Scientist: The target is the gamma subunit of the toluene-4-monooxygenase hydroxylase from Ectopseudomonas mendocina: SAFPVHAAFEKDFLVQLVVVDLNDSMDQVAEKVAYHCVNRRVAPREGVMRVRKHRSTELFPRDMTIAESGLNPTEVIDVVFEE

The starting antibody Fv, numbered sequentially along each chain, is: VH: QLQLQESGPGLVKPSETLTLTCTVSGGSISNRDYIWVWIRQPPGKGLEWIGHIFSSGLTYYNPSLKSRVTVSVDTSKNQFSLKLNSVAATDTALYYCARAYYRGFGRYFDIWGQGTLVTVSS VL: QSALTQPASVSGSPGQSITISCTGTSSDVDFFNFVSWYQQHPGKAPELMIYKVNKRPSGVSDRFSGSKSGNTASLTISGLQAEDEADYYCSSQISYDNRVFGGGTKLTVL

Structure prediction before any mutation:
């Protein structure tokens, strides 16, 4: 099922509305968000892309689905590169 | 030691669907450090990336083949598969499966299968 | 024609150094910082020789080295040996969802 999120990608100056799916893992969410940001406003780099609630100190597990995360539609998430 | 083995028919008739399977042994297809890749090489020609799949099922396809290609993963069998619809003589090629190291965008094909020849002929 | 341009062939004598080039078509795309090189002997699967421009995987001879300047990557083979005779391919993403190989270079050892 479609699940909209506002995504703040590391070093991007925009926050974008990105439609993901309830069954998407956080890895899939990161890829879908990065599609709109990387090779546009953000340069590609090495590093595992991780997802968290906006400004949270905790990263969601990579295998966690949107459905398992407790996120609500339209919530703000961050996508960051983990060293 | 992780190994990849392609399997499928060696001969396919024009307009039919080519289906190939790659079996992963000595490692788990669910390892999130890797993505699973199909590449082909027509006889006497260069390498062509077909597409790849994450263990989660997320896919990316070569734009020139996208309308005809489907890649899928079966984690319970430790396998991933290629379907190529409506084949023609130009799809005759040696088909490789490969593993790509994946940490963001530093992606490279570190393990290859031995390849399987598929001929499209009446 | 590939988006990554390689010379069709190069040749060298044993002991010499040779360089194979790989030129992309866009300098705005930083994906070329992740170019990789593959060696393919006749009848064999390709083998990774260089990744991330200039890194060698374990087991690859230090006679193989890589470099990049702008949108041109180079594979250099020093101390050329008969066993280096093979086809060589570069590979890079050229967009988020498109990855290509160069057209390939046949190296002949004279």
């Amino acid at each position: 099922s479609a699940f909209p999120v506002h995504a703040a990608f590391e070093k991007d100056f925009l926050v974008q509305l990105v439609v993901v799916d309830l069954n998407d893992s956080m890895d899939q969410v990161a890829e879908k968000v990065a599609y709109h940001c990387v090779n546009r406003r953000v340069a590609p780099r090495e590093g595992v892309m991780r997802v968290r609630k906006h400004r949270s100190t905790e990263l969601f597990p990579r295998d966690m689905t949107i459905a398992e995360s407790g996120l609500n539609p339209t919530e703000v998430i961050d996508v960051v590169f983990e060293e | 030691q992780l190994q990849l083995q392609e399997s499928g028919p060696g001969l396919v008739k024009p307009s039919e669907t080519l289906t190939l399977t790659c079996t992963v042994s000595g490692g788990s297809i669910s390892n999130r450090d890797y993505i699973w890749v199909w590449i082909r090489q027509p006889p006497g020609k260069g390498l062509e990336w077909i597409g790849h799949i994450f263990s989660s099922g997320l896919t990316y396809y070569n734009p020139s083949l996208k309308s005809r290609v489907t890649v899928s993963v079966d984690t319970s069998k430790n396998q991933f598969s290629l379907k190529l619809n409506s084949v023609a003589a130009t799809d005759t090629a040696l088909y490789y499966c490969a593993r790509a190291y994946y940490r963001g965008f530093g992606r490279y094909f570190d393990i290859w299968g031995q390849g399987t020849l598929v001929t499209v002929s009446s | 024609q590939s988006a990554l341009t390689q010379p069709a062939s190069v040749s060298g004598s044993p002991g010499q150094s040779i360089t194979i080039s790989c030129t992309g078509t866009s300098s705005d795309v930083d994906f070329f910082n992740f170019v990789s090189w593959y060696q393919q002997h006749p009848g064999k699967a390709p083998e990774l020789m260089i990744y991330k421009v200039n890194k060698r995987p374990s087991g690859v001879s230090d006679r193989f080295s890589g470099s990049k300047s702008g949108n041109t990557a180079s594979l250099t083979i020093s101390g050329l040996q008969a066993e280096d005779e093979a086809d060589y391919y570069c590979s890079s993403q050229i967009s988020y969802d498109n990855r290509v190989f160069g057209g390939g270079t046949k190296l002949t050892v004279l």

Colleague: All structures and effects on binding here are computed estimates, untested by experiment.

Scientist: Does heavy-chain L58D + light-chain V29N + light-chain F34Y weaken binding?

Colleague: Yes, predicted binding falls sharply, with no reliable pose. Heavy-chain Leu58 rests against target Gln28 and Glu31, where aspartate could meet charge repulsion. Light-chain Phe34 lies on target Pro44 and Arg45, while light-chain Val29 has no stable contact. Their effects can't be separated.

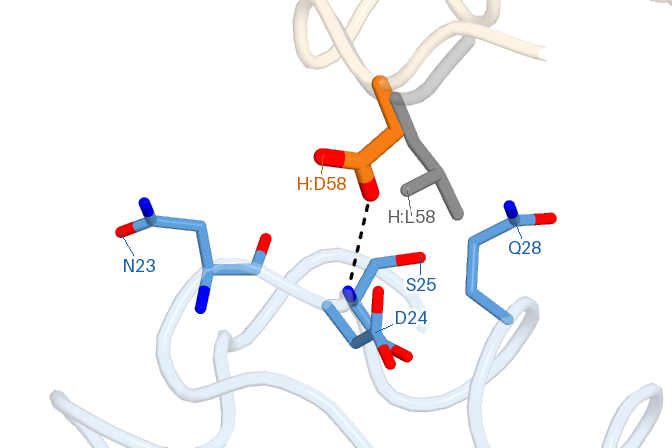
Heavy-chain L58D near target Ser25 and Gln28, with the old binder overlaid on the new pose, the old side chain gray, the new orange and target residues blue. Throughout, dashed lines are the polar contacts of just the one model drawn; the description keeps to bonds found in a majority of the models.

Scientist: Does heavy-chain R32L + heavy-chain F105W + light-chain Y96F strengthen the hold?

Colleague: Yes, slightly, in the model, so this becomes the working design. Heavy-chain Leu32 keeps a backbone hydrogen bond to target Arg62 but loses arginine's salt bridge to target Asp27. Heavy-chain Trp105 occupies the same hydrophobic patch, target Val38, Pro44, Met49 and Phe81, and also reaches Ala34. Light-chain Phe96 gives up hydrogen bonding to target Glu31 but stays against Ala34, Tyr35 and Val38 of the target.

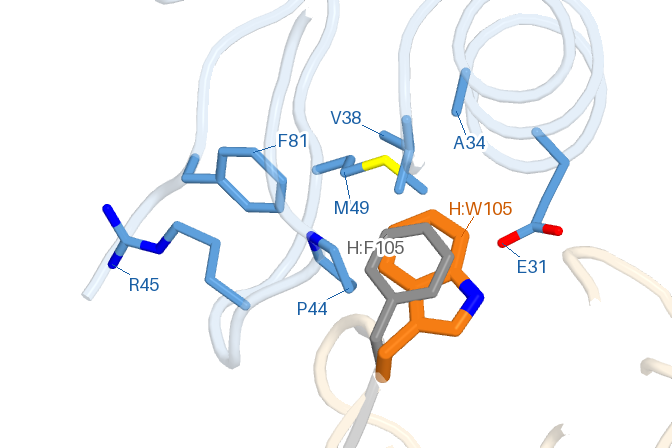
Heavy-chain F105W among target Ala34, Val38, Pro44, Met49 and Phe81.

Scientist: Does light-chain F31T reduce affinity?

Colleague: Yes, predicted affinity decreases. The phenylalanine covers target Asn39 and Pro44, which threonine hardly reaches. Aromatic rings stack well on proline, so the lost packing is the likely cost.

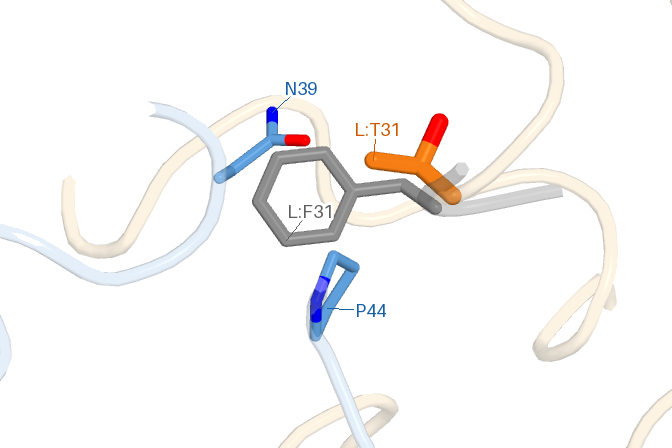
Light-chain F31T beside target Asn39 and Pro44.

Scientist: With heavy-chain F54K + heavy-chain G104N + light-chain F96Y, is the binder stronger or weaker?

Colleague: Much weaker, by prediction. In the working design, heavy-chain Phe54 leans on target Glu31, heavy-chain Gly104 bonds to the backbone of target Gly47, and light-chain Phe96 lies against the target's helix. No dependable pose shows what replaces these contacts.

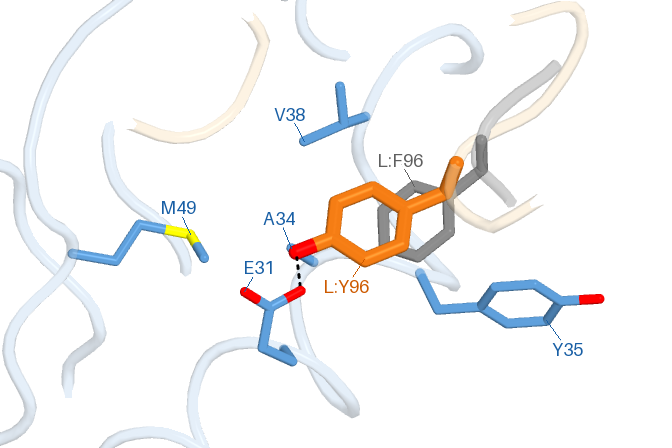
Light-chain F96Y with target Glu31, Ala34, Tyr35 and Val38.

Scientist: How does heavy-chain F54Y + heavy-chain W105F + light-chain F96Y compare with the working design?

Colleague: It is predicted to bind worse. Heavy-chain Phe105 keeps most of tryptophan's contacts, and both new tyrosines hydrogen-bond to target Glu31. Those bonds may not repay the cost of stripping water from the hydroxyls, though this step isolates no substitution.

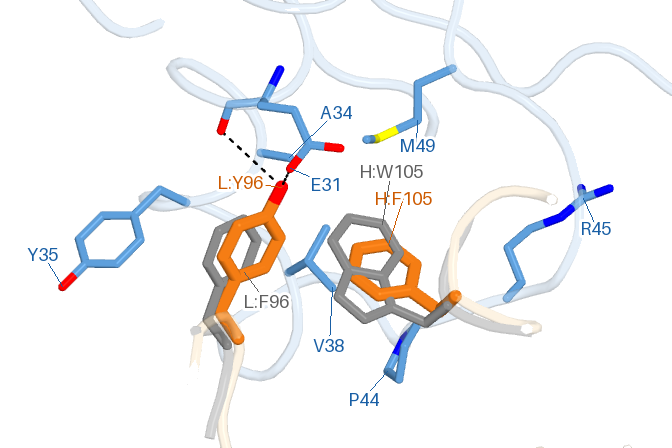
Heavy-chain W105F and light-chain F96Y near target Glu31, Tyr35, Val38 and Pro44.

Scientist: Would heavy-chain S56G + light-chain D30E hold the target more firmly?

Colleague: No, far less firmly in the model, which finds no convincing placement. Heavy-chain Ser56 touches target Gln28, and light-chain Asp30 touches target Pro44. Glycine might loosen its loop, but that is conjecture.

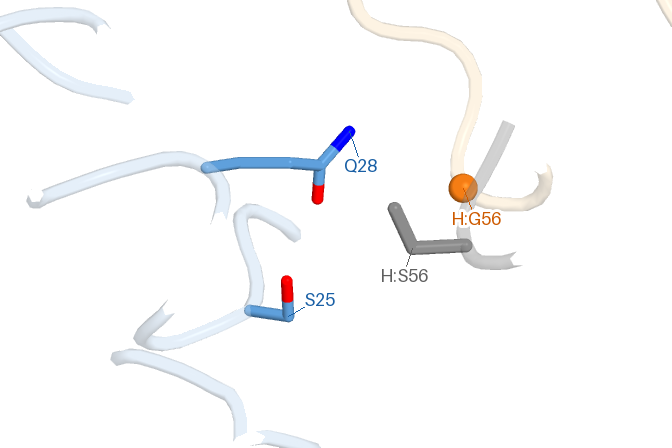
Heavy-chain S56G beside target Ser25 and Gln28.

Scientist: Does heavy-chain G106L + light-chain D30E weaken binding?

Colleague: No, it strengthens predicted binding, and both substitutions join the working design. Heavy-chain Leu106 rests on target Glu46, which glycine only grazes, and the longer light-chain Glu30 reaches target Ala43 as well as Pro44. Either could help by extending the packing. This also makes heavy-chain S56G the likelier culprit in the previous step.

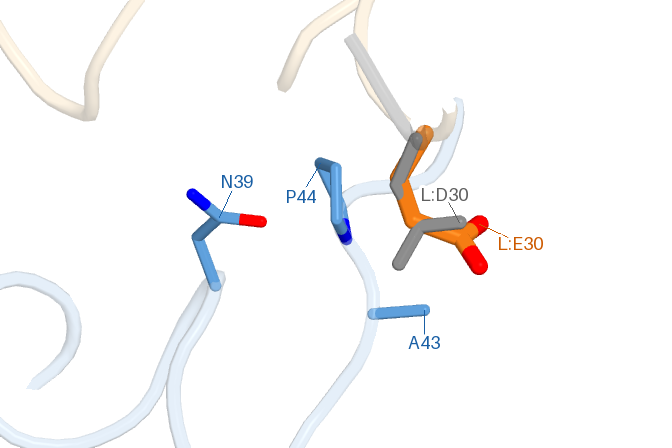
Light-chain D30E near target Asn39, Ala43 and Pro44.

Scientist: Does heavy-chain Y60K + light-chain F34Y strengthen the hold?

Colleague: No, modeled binding gets much weaker and the pose is uncertain. Heavy-chain Tyr60 offers target Glu31 both a ring and a hydrogen bond, which lysine may not replace. Light-chain Phe34 lies along target Pro44, Arg45 and Glu46, perhaps without room for a hydroxyl.

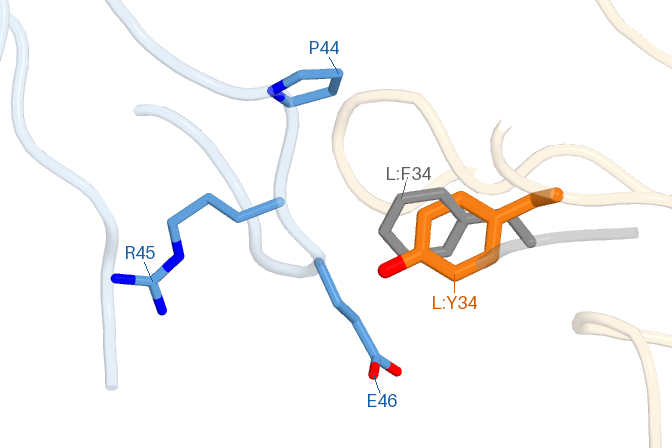
Light-chain F34Y beside target Pro44, Arg45 and Glu46.

Scientist: Does heavy-chain Y60K + heavy-chain R103T + light-chain F31W reduce affinity?

Colleague: Yes, expected affinity drops steeply. This again removes heavy-chain Tyr60, enlarges the ring on target Pro44, and replaces heavy-chain Arg103, which contacts target Val48 and the backbone of Gly47. Without a trustworthy pose, the cause stays open.

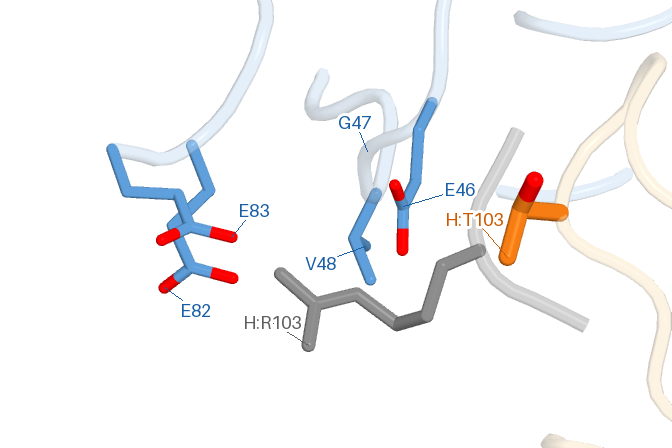
Heavy-chain R103T near target Gly47, Val48 and Glu83.

Scientist: Would you call heavy-chain Y102K stronger or weaker?

Colleague: Neither; predicted binding is comparable, and tyrosine stays. Its hydrogen bond to target Glu31 goes, and lysine sits near the likewise positive target Arg62. A new salt bridge from heavy-chain Asp33 to that arginine may compensate.

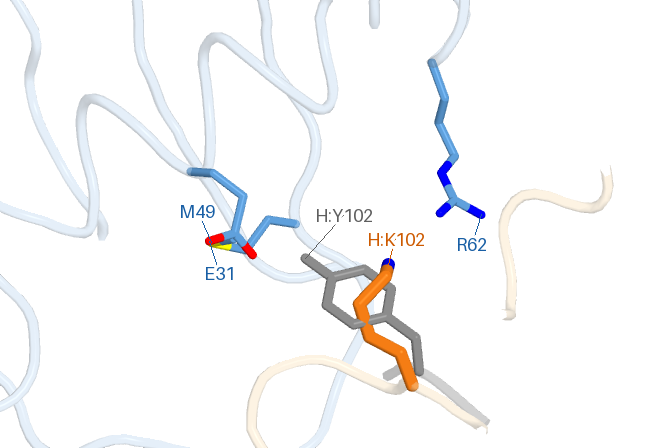
Heavy-chain Y102K with target Glu31, Met49 and Arg62.

Scientist: Following light-chain E30G + F31G + F96Y, how does binding compare?

Colleague: It is computed to be far worse. The glycines lose hold of target Asn39, Ala43 and Pro44, and heavy-chain Trp105 leaves target Met49 and Phe81. Light-chain Tyr96 hydrogen-bonds to target Glu31, apparently without making up for the lost packing.

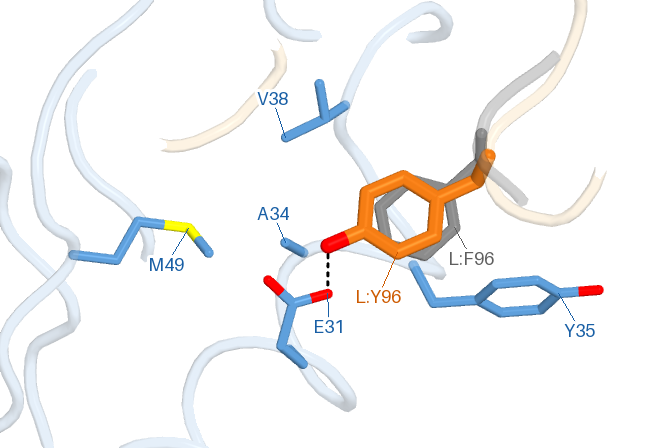
Light-chain F96Y beside target Glu31, Ala34, Tyr35 and Val38.

Scientist: Would heavy-chain F54K + L106R grip more firmly?

Colleague: No, the predicted grip is far weaker, with no settled pose. The original side chains lie against target Glu31 and Glu46. Positive charges look complementary, but glutamate also has a nonpolar stem, which hydrophobic side chains may suit better here.

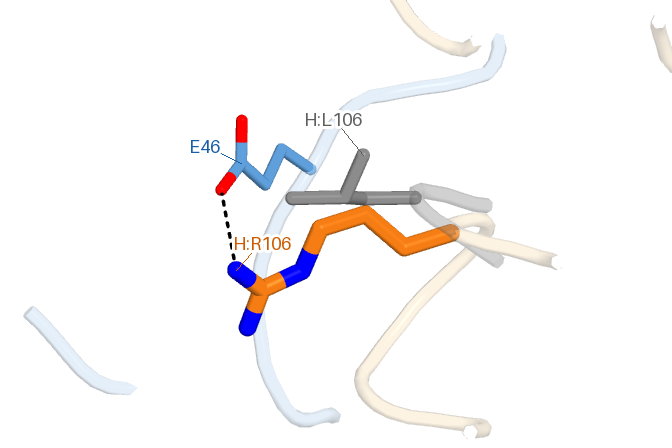
Heavy-chain L106R beside target Glu46.

Scientist: Does heavy-chain G104M weaken binding?

Colleague: Probably, the prediction suggests. The backbone bond to target Gly47 disappears, and methionine takes over target Met49 and Phe81 from heavy-chain Trp105, as though competing for one patch. Heavy-chain Arg107 also loses its salt bridge to target Glu31.

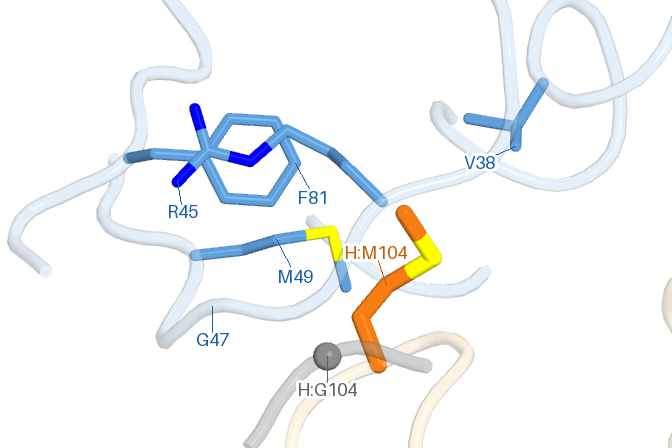
Heavy-chain G104M among target Val38, Gly47, Met49 and Phe81.

Scientist: Does heavy-chain L32R strengthen the hold?

Colleague: No, modeled binding stays roughly level, so leucine remains. Both residues touch target Arg62. Arginine brings like charges together, perhaps offset as heavy-chain Tyr102 shifts its hydrogen bond from target Glu31 to Arg62.

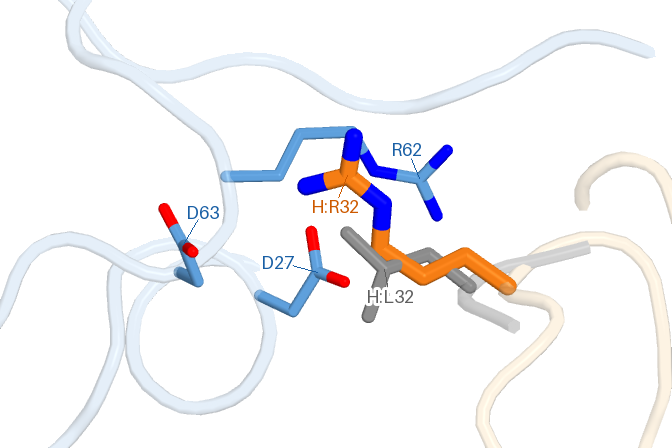
Heavy-chain L32R near target Asp27, Arg62 and Asp63.

Scientist: Does heavy-chain F54Y + light-chain F96Y reduce affinity?

Colleague: Yes, predicted affinity decreases greatly. Both added hydroxyls bond to target Glu31, while heavy-chain Tyr60 loses its own bond there and light-chain Tyr96 slips off target Val38. That glutamate seems already well supplied with partners, so extra donors may only disturb them.

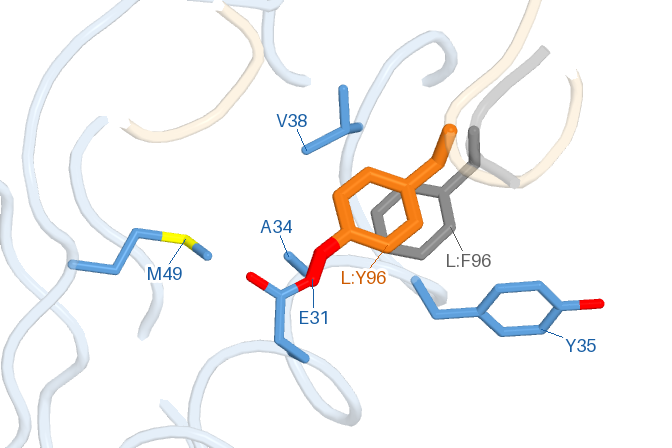
Light-chain F96Y near target Glu31, Ala34, Tyr35 and Val38.

Scientist: Is heavy-chain L32R + light-chain F31G a stronger or weaker binder?

Colleague: Much weaker in the model, despite a salt bridge from heavy-chain Arg32 to target Asp63. Glycine scarcely reaches target Asn39 and Pro44, and heavy-chain Trp105 loses target Met49 and Phe81. Since L32R alone is neutral, the missing light-chain ring is the likely cause.

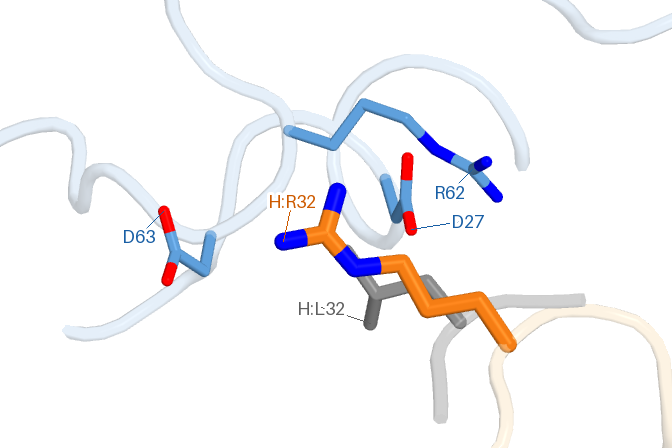
Heavy-chain L32R with target Asp27, Arg62 and Asp63.

Scientist: How does heavy-chain G104H compare with the working design?

Colleague: It is expected to bind worse. Like methionine, histidine loses the bond to target Gly47, displaces heavy-chain Trp105 from target Met49 and Phe81, and costs heavy-chain Arg107 its salt bridge. Bulk here seems to upset the loop's fit.

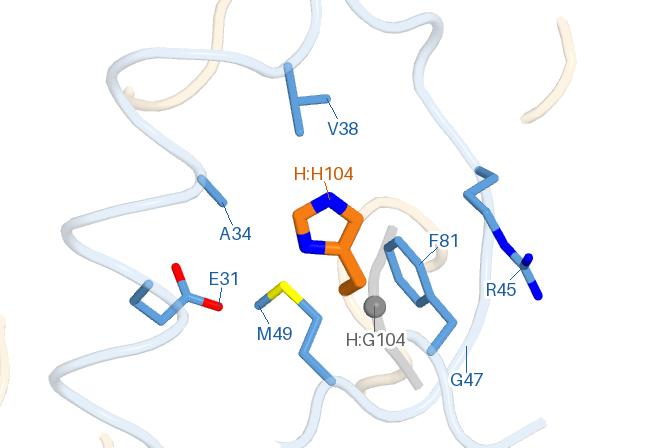
Heavy-chain G104H among target Gly47, Met49 and Phe81.

Scientist: Would heavy-chain W105F hold the target more firmly?

Colleague: Yes, more firmly by prediction, and it is kept. Both residues contact target Val38, Pro44, Met49 and Phe81 and bond to the backbone of target Arg45, so the contacts don't explain the gain. The smaller ring may fit more easily. Its earlier poor showing probably reflects the accompanying tyrosines.

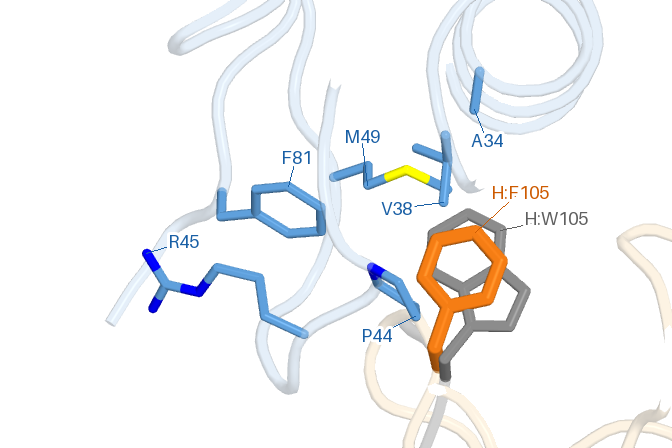
Heavy-chain W105F among target Val38, Pro44, Met49 and Phe81.

Scientist: Which design is best overall?

Colleague: The one carrying heavy-chain R32L + G106L and light-chain D30E + Y96F, predicted to bind far better than the start, with a confidently modeled interface: VH: QLQLQESGPGLVKPSETLTLTCTVSGGSISNLDYIWVWIRQPPGKGLEWIGHIFSSGLTYYNPSLKSRVTVSVDTSKNQFSLKLNSVAATDTALYYCARAYYRGFLRYFDIWGQGTLVTVSS VL: QSALTQPASVSGSPGQSITISCTGTSSDVEFFNFVSWYQQHPGKAPELMIYKVNKRPSGVSDRFSGSKSGNTASLTISGLQAEDEADYYCSSQISFDNRVFGGGTKLTVL

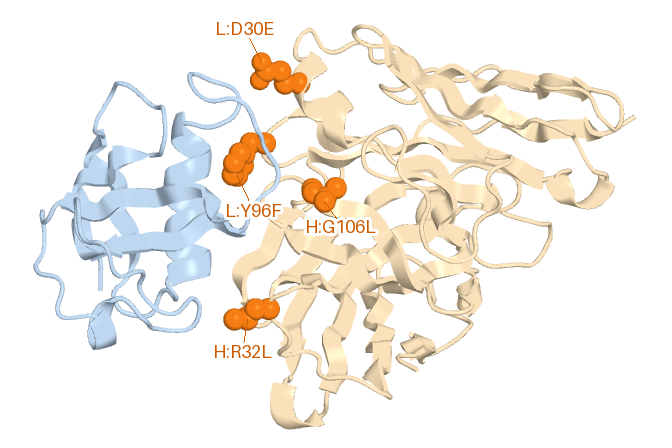
The final complex, with the target pale blue, the binder pale orange and side chains that differ from the start as orange spheres.

Scientist: What does this target want from a binder?

Colleague: The predictions favor aromatic packing around target Pro44, from light-chain Phe31 and Phe34 and from heavy-chain Phe105, which also covers target Val38, Met49 and Phe81. Heavy-chain residues 103 to 105 bond backbone to backbone with target Arg45 and Gly47, with glycine preferred at 104. Heavy-chain Leu106 and light-chain Glu30, favored as a pair, extend the coverage of that loop.

On the target's helix, they favor heavy-chain Tyr60 and Arg107 as polar partners for target Glu31, with nonpolar heavy-chain Phe54 and Leu58 and light-chain Phe96 nearby, though this rests on contacts and combined substitutions. Heavy-chain positions 32 and 102 tolerate the alternatives tried. The predictions argue against shrinking light-chain Phe31, adding bulk at heavy-chain 104 or 105, and crowding target Glu31 with more hydroxyls or charges.